# Nanobody mutations against a Planctomycetota nucleotidyl transferase domain protein

The target was a polymerase nucleotidyl transferase domain-containing protein from Planctomycetota.

Target sequence: MYSLAEKEKILHTQVRNVLLRCRDVVHSDYPTAEIILYGSQARGQAQPESDVDLLVLLDEEVPVETKRHIHDLLYDIALAEDVVISSIIKSNRKWNLPISKATPLYEIIQEEGIKVT

Starting nanobody, numbered sequentially rather than by an antibody scheme: QVQLVESGGGLVQAGDSLRLSCAASGRTDIIGKVAWFRQAPGKEREFVAAISWGGLLTYYADSVRGRFTISKDNAKNTVNLRMNSLKSEDTAIYYCAARRRLRGGSYSDEDAVAYWGQGTQVTVSS

Computed backbone of the complex, before any changes:
């Protein structure tokens, strides 16, 4: 997994700005949340219109209402920027369970994920 | 329902800079992206640059990347194109274009444009 600084040259500047905005709106309500970019944008293989794929990890449990709230916050950005943002929202506890660590998604995040600080 | 008014065109010498502006009015709540297209005499209209209405996502044709900068003044609903290091091949009528919000829609497809400005002439002399 990488930092934004390590991958700055692979990411389009405008995608970086969207990521920072996503972080800011999520951190307003969940200041310790980790936001991780993955998928084609993280691999530097994105077309300009490509989806922005995010993993959001919270330091608390994530009931349906919390998932909906975070999706709504990110949807407002997606609407304003005319881009598709796809998010998966999990607690850090569930993310670090052995069953989760055995998933293809966990491997993808470890191999290519970019932390949005 | 959207009106686009370009300004800032003119005659300049090669190597000069110029700033174009596009003021949007009317139903600006339906705008997804704003783009600049240009058309030189005898050529097809071509994509130059685009910006999301939120202002964070920018797109450039390869021929202008690194020389042109698109930006948006959200307070004025104005999209600006700063053109540096102008060349004679940049001579064209520059059109502001808006497309409706589709979330992830094309930024460069002329056929997706819903609203056009009337154009502003840019002439770059040697």
């Amino acid at each position: 997994m990488y930092s934004l600084a390590e991958k700055e040259k692979i990411l389009h500047t405008q995608v970086r700005n969207v990521l920072l905005r996503c972080r800011d709106v999520v951190h307003s309500d969940y200041p310790t949340a980790e936001i991780i970019l993955y998928g084609s944008q993280a691999r530097g293989q994105a077309q300009p219109e490509s989806d922005v794929d995010l993993l959001v990890l919270l330091d608390e449990e994530v009931p349906v209402e919390t998932k909906r709230h975070i999706h709504d916050l990110l949807y407002d950005i997606a609407l304003a920027e005319d881009v598709v943002i796809s998010s998966i929202i999990k607690s850090n506890r569930k993310w670090n369970l052995p069953i989760s660590k055995a998933t293809p998604l966990y491997e993808i995040i470890q191999e290519e994920g970019i932390k949005v600080t | 329902q959207v009106q686009l008014v370009e300004s800032g065109g003119g005659l300049v010498q090669a190597g000069d800079s110029l700033r174009l502006s596009c003021a949007a009015s009317g139903r600006t709540d339906i705008i997804g992206k704003v783009a600049w297209f240009r058309q030189a005499p005898g050529k097809e209209r071509e994509f130059v640059a685009a910006i999301s209405w939120g202002g964070l996502l920018t797109y450039y044709a390869d021929s202008v990347r690194g020389r042109f900068t698109i930006s948006k003044d959200n307070a004025k609903n104005t999209v600006n194109l700063r053109m540096n290091s102008l060349k004679s091949e940049d001579t064209a009528i520059y059109y502001c274009a808006a497309r409706r919000r589709l979330r992830g829609g094309s930024y460069s497809d002329e056929d997706a444009v819903a609203y056009w400005g009337q154009g502003t002439q840019v002439t770059v002399s040697s």

All structures and binding outcomes here were predictions, with no measured affinities behind them.

## 1. Arg101→Ala and Ala114→Asp

This pair of CDR3 mutations was predicted to strengthen binding over the starting design. Ala101 still lay against target Leu79, as arginine had, while position 114 made no lasting target contact in either form. Binder Leu102 gained packing against target Tyr75, Leu79 and Asp82. In exchange, binder Gly55 lost its backbone hydrogen bond to target Glu81, and binder Leu57 and Arg103 lost contact with target Val83 and Tyr75, respectively.

Removing a long, charged side chain may have let the neighbouring leucine settle onto a hydrophobic patch, although neither mutation was tested alone. Both were carried forward, and this candidate became the reference, the best design so far.

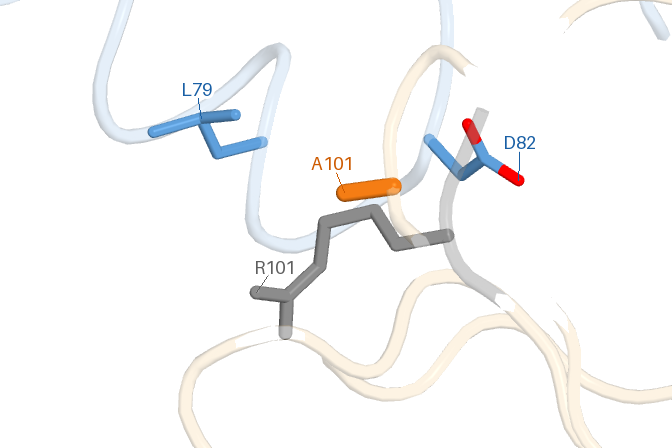
Arg101→Ala near target Leu79 and Asp82, with the old side chain in gray, the new one in orange and target residues in blue. In every panel, a dashed line is a polar contact in that particular model; the discussion ignores those that don't recur across predictions.

## 2. Lys33→Arg and Leu102→Gly

Predicted binding weakened sharply, and the reference stood. Lys33 in CDR1 had formed a salt bridge with target Asp82 and hydrogen-bonded to its backbone. Binder Leu102 had covered target Tyr75, Leu79 and Asp82.

The candidate could not be placed reliably on the target, so its contacts were unknown. Arginine kept the charge but changed its reach, while glycine removed a hydrophobic side chain and added flexibility. Either could have caused the loss.

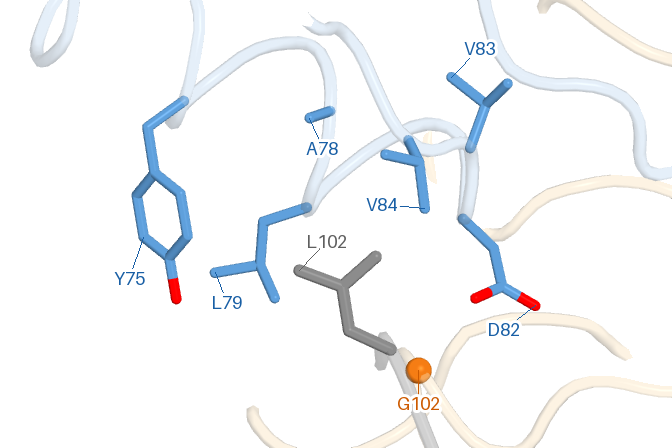
Leu102→Gly beside target Tyr75, Leu79 and Asp82.

## 3. Leu57→Thr and Thr58→Gln

Together, these CDR2 mutations were predicted to strengthen binding. Leu57 had rested against target Gln14 and Val18. The smaller, polar Thr57 kept the Gln14 contact and traded Val18 for a hydrogen bond to target Glu81. Gln58 retained the backbone hydrogen bond to target Gln14 but lost the additional bond that threonine had made.

Nearby, binder Leu56 left target Val18 and gained a backbone hydrogen bond to Asn17, while binder Tyr59 came against target Gln14. These gains may have outweighed the lost contacts. Both mutations entered the reference.

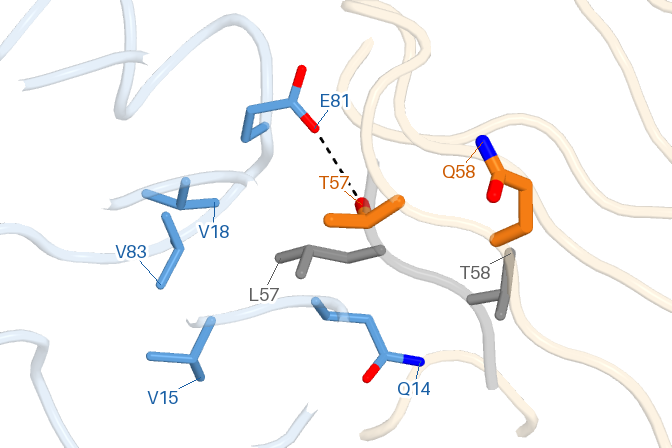
Leu57→Thr and Thr58→Gln with target Gln14, Val18 and Glu81.

## 4. Ser52→Val and Leu102→Asn

The candidate was predicted to bind far more weakly and was dropped. In the reference, Ser52 in CDR2 hydrogen-bonded to target Glu81, and binder Leu102 sat among target Tyr75, Ala78, Leu79, Asp82, Val83 and Val84. No dependable binding geometry emerged. Valine lacked serine's hydroxyl, and asparagine brought a polar amide to a mostly hydrophobic patch, so both were plausible liabilities.

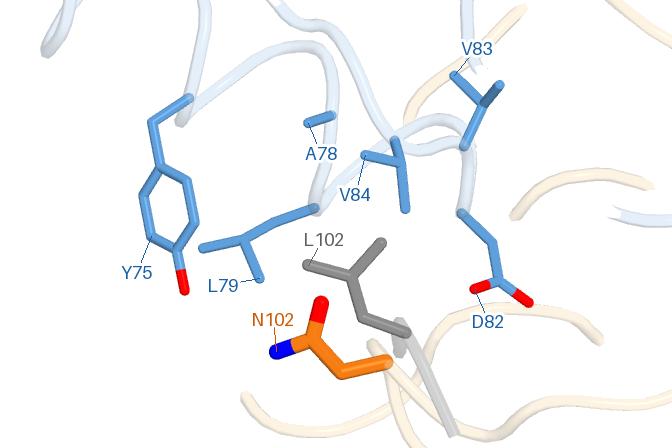
Leu102→Asn overlaid on the reference pose, near target Tyr75, Leu79 and Val84.

## 5. Gln58→Met and Leu102→Gly

These mutations greatly weakened predicted binding, leaving the reference unchanged. Binder Gln58 had bonded to target Gln14 through its backbone, which methionine could in principle also do. Glycine at 102 removed the side chain spanning the patch around target Leu79. The complex was too uncertain to inspect, but this loss, like those of candidates 2 and 4, cast suspicion on replacing Leu102.

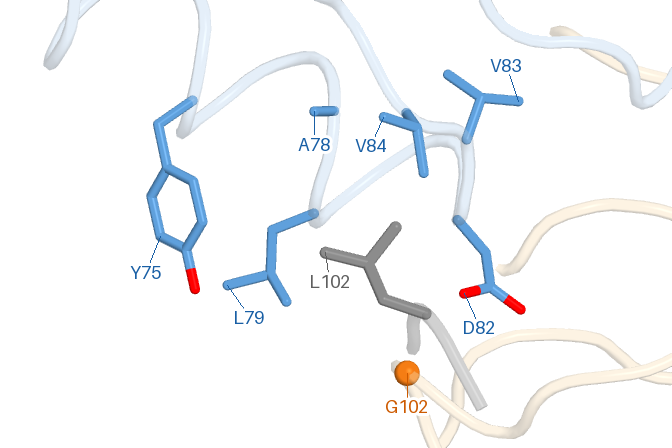
Leu102→Gly facing target Tyr75, Ala78, Leu79 and Val83.

## 6. Ser52→Arg and Gln58→Leu

Binding was predicted to weaken markedly, and neither mutation was kept. No trustworthy contacts could be assigned. Arginine might seem a good partner for target Glu81, but binder Ser52 already reached that residue with a very short side chain, suggesting little spare room. Leucine need not have broken the backbone bond from position 58 to target Gln14, though its share of the loss remained unknown.

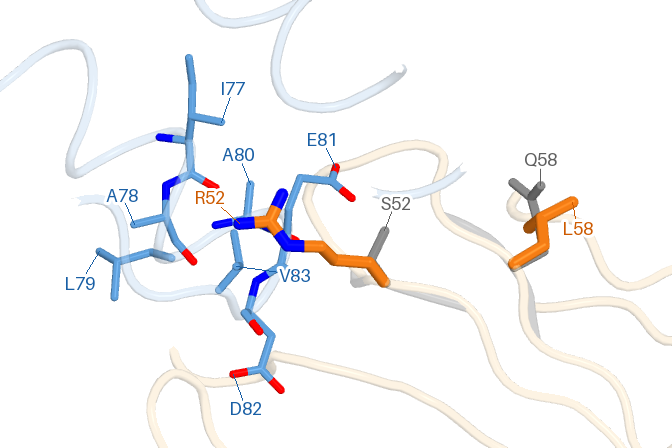
Ser52→Arg and Gln58→Leu overlaid on the reference pose, with target Ala80, Glu81 and Asp82.

## 7. Gly55→Asn and Ala101→Gly

A large drop in predicted binding ruled out this pair. Binder Gly55 had only grazed target Glu81, and binder Ala101 had leaned on target Leu79. These modest contacts did not readily explain the result, and the candidate's placement was unresolved. The CDR2 turn may have needed glycine's backbone freedom, or CDR3 may have become too mobile.

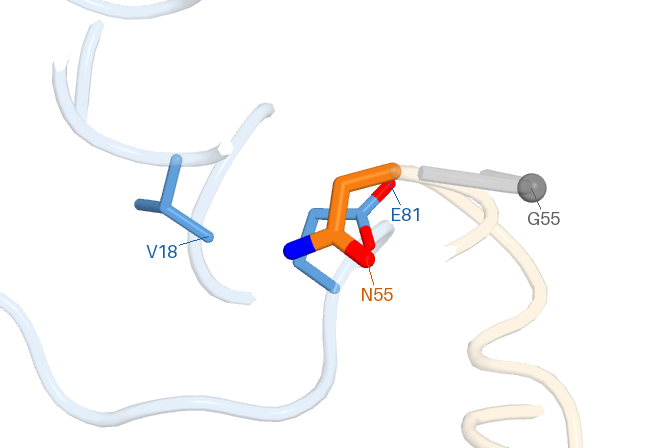
Gly55→Asn on the reference pose, near target Val18 and Glu81.

## 8. Gly54→Tyr and Thr57→His

This combination was predicted to weaken binding severely and was set aside. Binder Gly54 had made a backbone-to-backbone hydrogen bond with target Ala80, a close approach that a tyrosine ring could have obstructed. Histidine may also have failed to reproduce the bond from binder Thr57 to target Glu81. Without a reliable complex, neither explanation could be checked.

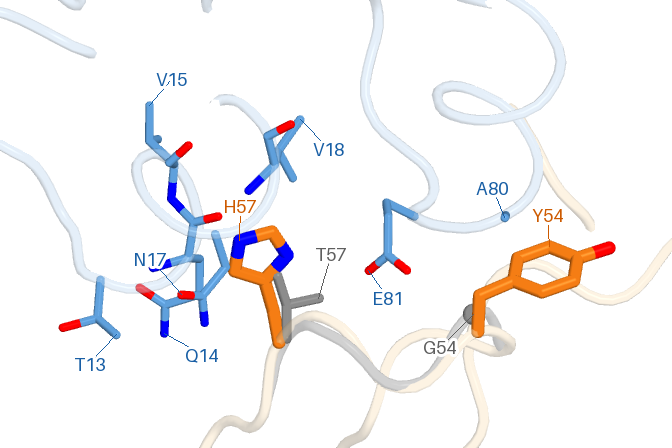
Gly54→Tyr and Thr57→His on the reference pose, with target Gln14, Ala80 and Glu81.

## 9. Gly32→Asn and Gly54→Phe

Modelled binding fell far below that of the reference, which was retained. Gly32 in CDR1 had brushed target Leu79, Ala80 and Asp82, beside the bond from binder Gly54 to target Ala80. The new contacts were uncertain, but both mutations added bulk near the end of this target helix, making crowding a reasonable inference.

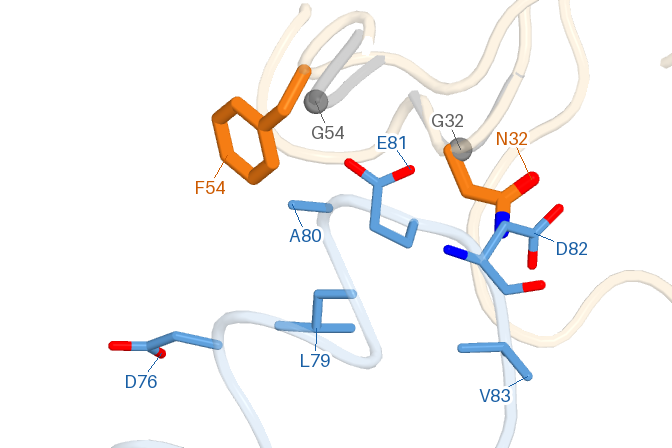
Gly32→Asn and Gly54→Phe superimposed on the reference pose, beside target Leu79, Ala80 and Asp82.

## 10. Gly32→Pro and Thr57→Ile

The pair weakened predicted binding substantially and was discarded. It yielded no credible bound arrangement. Proline may have distorted CDR1 where glycine had skimmed the target. Isoleucine at 57 removed the hydroxyl available to target Glu81, but leucine had been accommodated there earlier, so lost polarity alone seemed an incomplete explanation.

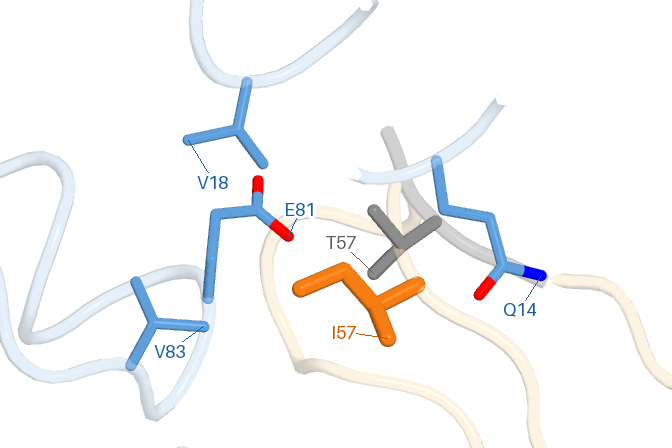
Thr57→Ile near target Gln14, Val18, Glu81 and Val83.

## 11. Tyr59→Trp and Arg99→Tyr

Much weaker binding was predicted, so the reference stayed. Binder Tyr59 had lain against target Gln14, and Arg99 in CDR3 had formed a salt bridge with target Asp82. Tyrosine could not supply that positive charge, and tryptophan may have been too large at 59. The modelled complex was too doubtful to distinguish these effects.

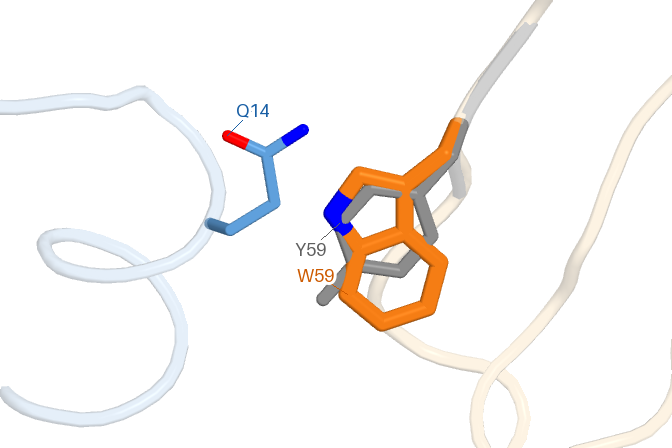
Tyr59→Trp overlaid on the reference pose beside target Gln14.

## 12. Leu56→Arg and Tyr59→Gln

These mutations were predicted to weaken binding greatly and went no further. Binder Leu56 had nestled against target Arg21 and Glu81, with backbone hydrogen bonds to Asn17 and Glu81. An arginine there may have been repelled by target Arg21, while glutamine at 59 removed the ring that had met target Gln14. No firm orientation was found for the candidate.

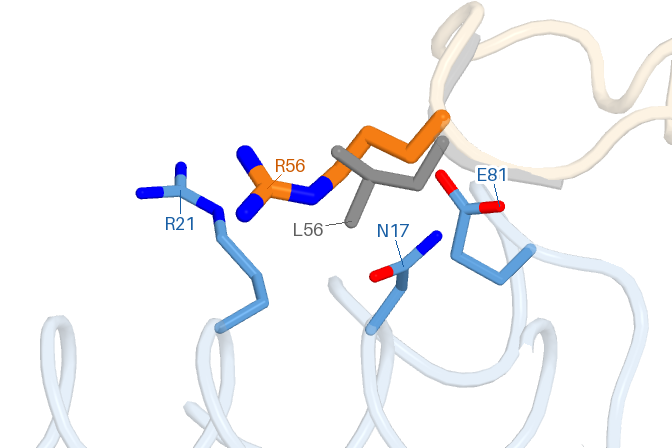
Leu56→Arg on the reference pose, among target Asn17, Arg21 and Glu81.

## 13. Gly54→Asn and Thr57→Asn

Predicted binding declined steeply, and the reference was kept. Although the candidate's contacts were unresolved, the result suggested that even a modest side chain at binder position 54 might disturb the backbone bond to target Ala80. Asparagine at 57 remained polar but may have lacked threonine's fit against target Gln14 and Glu81.

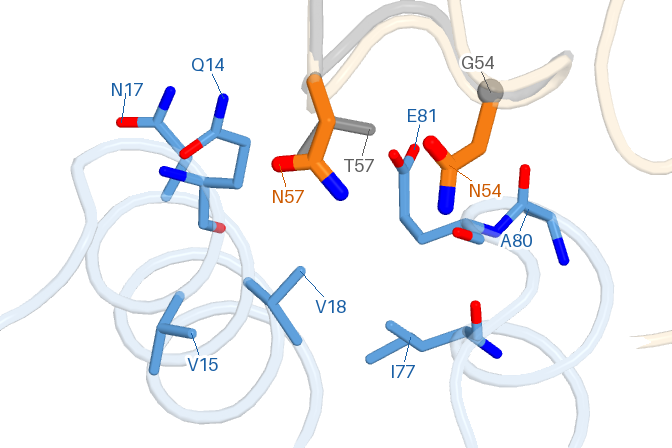
Gly54→Asn and Thr57→Asn on the reference pose, with target Gln14, Ala80 and Glu81.

## 14. Gly54→Lys and Leu56→Ala

This candidate was also predicted to bind far more weakly and was rejected. Lysine added a long side chain where the binder backbone had met target Ala80, and alanine removed most of the surface that had touched target Arg21 and Glu81. Its placement was unreliable, but the loss matched every other candidate that replaced Gly54.

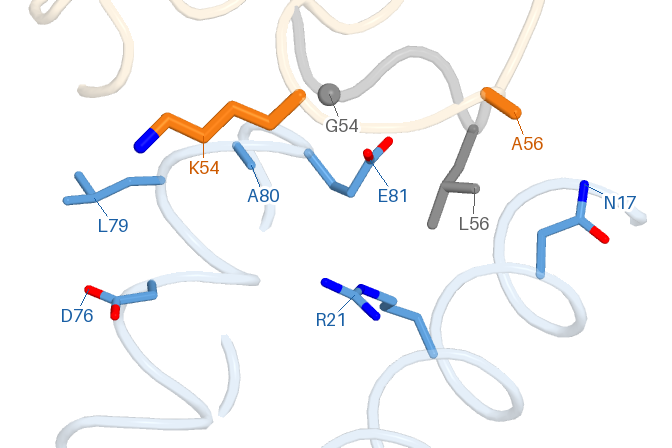
Gly54→Lys and Leu56→Ala overlaid on the reference pose, near target Arg21, Ala80 and Glu81.

## 15. Asp29→Pro and Thr57→Leu

These mutations were predicted to strengthen binding, and both were kept. Restoring leucine at 57 exchanged threonine's hydrogen bond to target Glu81 for packing against Val18 and Glu81, while preserving contact with Gln14. Binder Leu56 switched from hydrogen bonding to packing against target Asn17, and binder Ala101 lost contact with target Leu79.

Position 29 in CDR1 had no persistent target contact before or after. Proline may have stiffened the loop. Because candidate 3 had improved while removing Leu57, the gain could not be assigned to leucine alone.

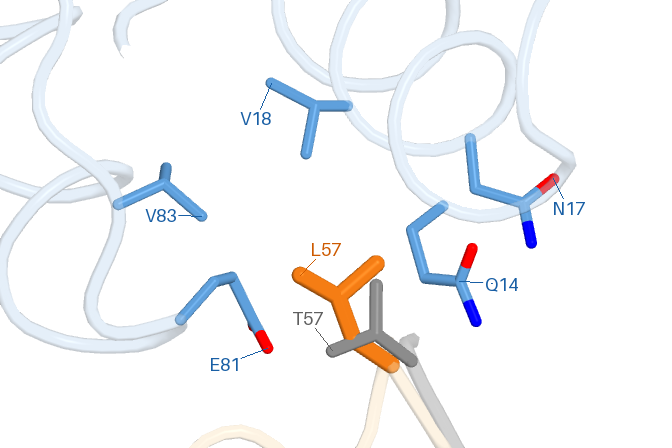
Thr57→Leu beside target Gln14, Val18 and Glu81.

## Final design and target preferences

Candidate 15 was the best overall, with a confidently modelled interface and much stronger predicted binding than the start. It carried Asp29→Pro, Thr58→Gln, Arg101→Ala and Ala114→Asp.

Final sequence: QVQLVESGGGLVQAGDSLRLSCAASGRTPIIGKVAWFRQAPGKEREFVAAISWGGLLQYYADSVRGRFTISKDNAKNTVNLRMNSLKSEDTAIYYCAARRALRGGSYSDEDAVDYWGQGTQVTVSS

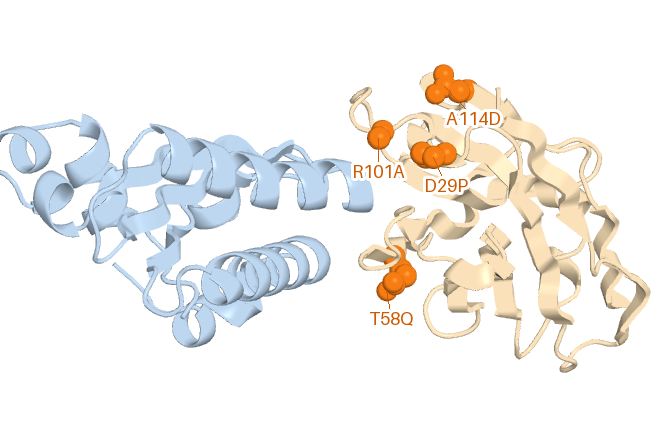
The final complex, with the target in pale blue, the binder in pale orange and side chains that differ from the start as orange spheres.

The predictions favored a binder organized around target Glu81 and Asp82. Positive side chains at binder Lys33 and Arg99 paired with Asp82, while the small hydroxyl-bearing Ser52 and the Leu56 backbone bonded to Glu81. Hydrophobic packing flanked these bonds: binder Leu102 against target Tyr75 and Leu79, and binder Leu56 against target Asn17 and Arg21. Binder position 57 accommodated leucine or threonine and met target Gln14 alongside binder Tyr59 and the backbone of Gln58. Binder Ser106 and Tyr107 engaged target Glu49 but were never varied.

The predictions also favored keeping binder glycines 32, 54 and 55, with the most evidence at 54. Since mutations always came in pairs, these preferences remained inferences. The changes to avoid appeared to be adding bulk at those glycines or Ser52, removing a positive partner of target Asp82, and replacing Leu56 or Leu102 with tiny or polar residues.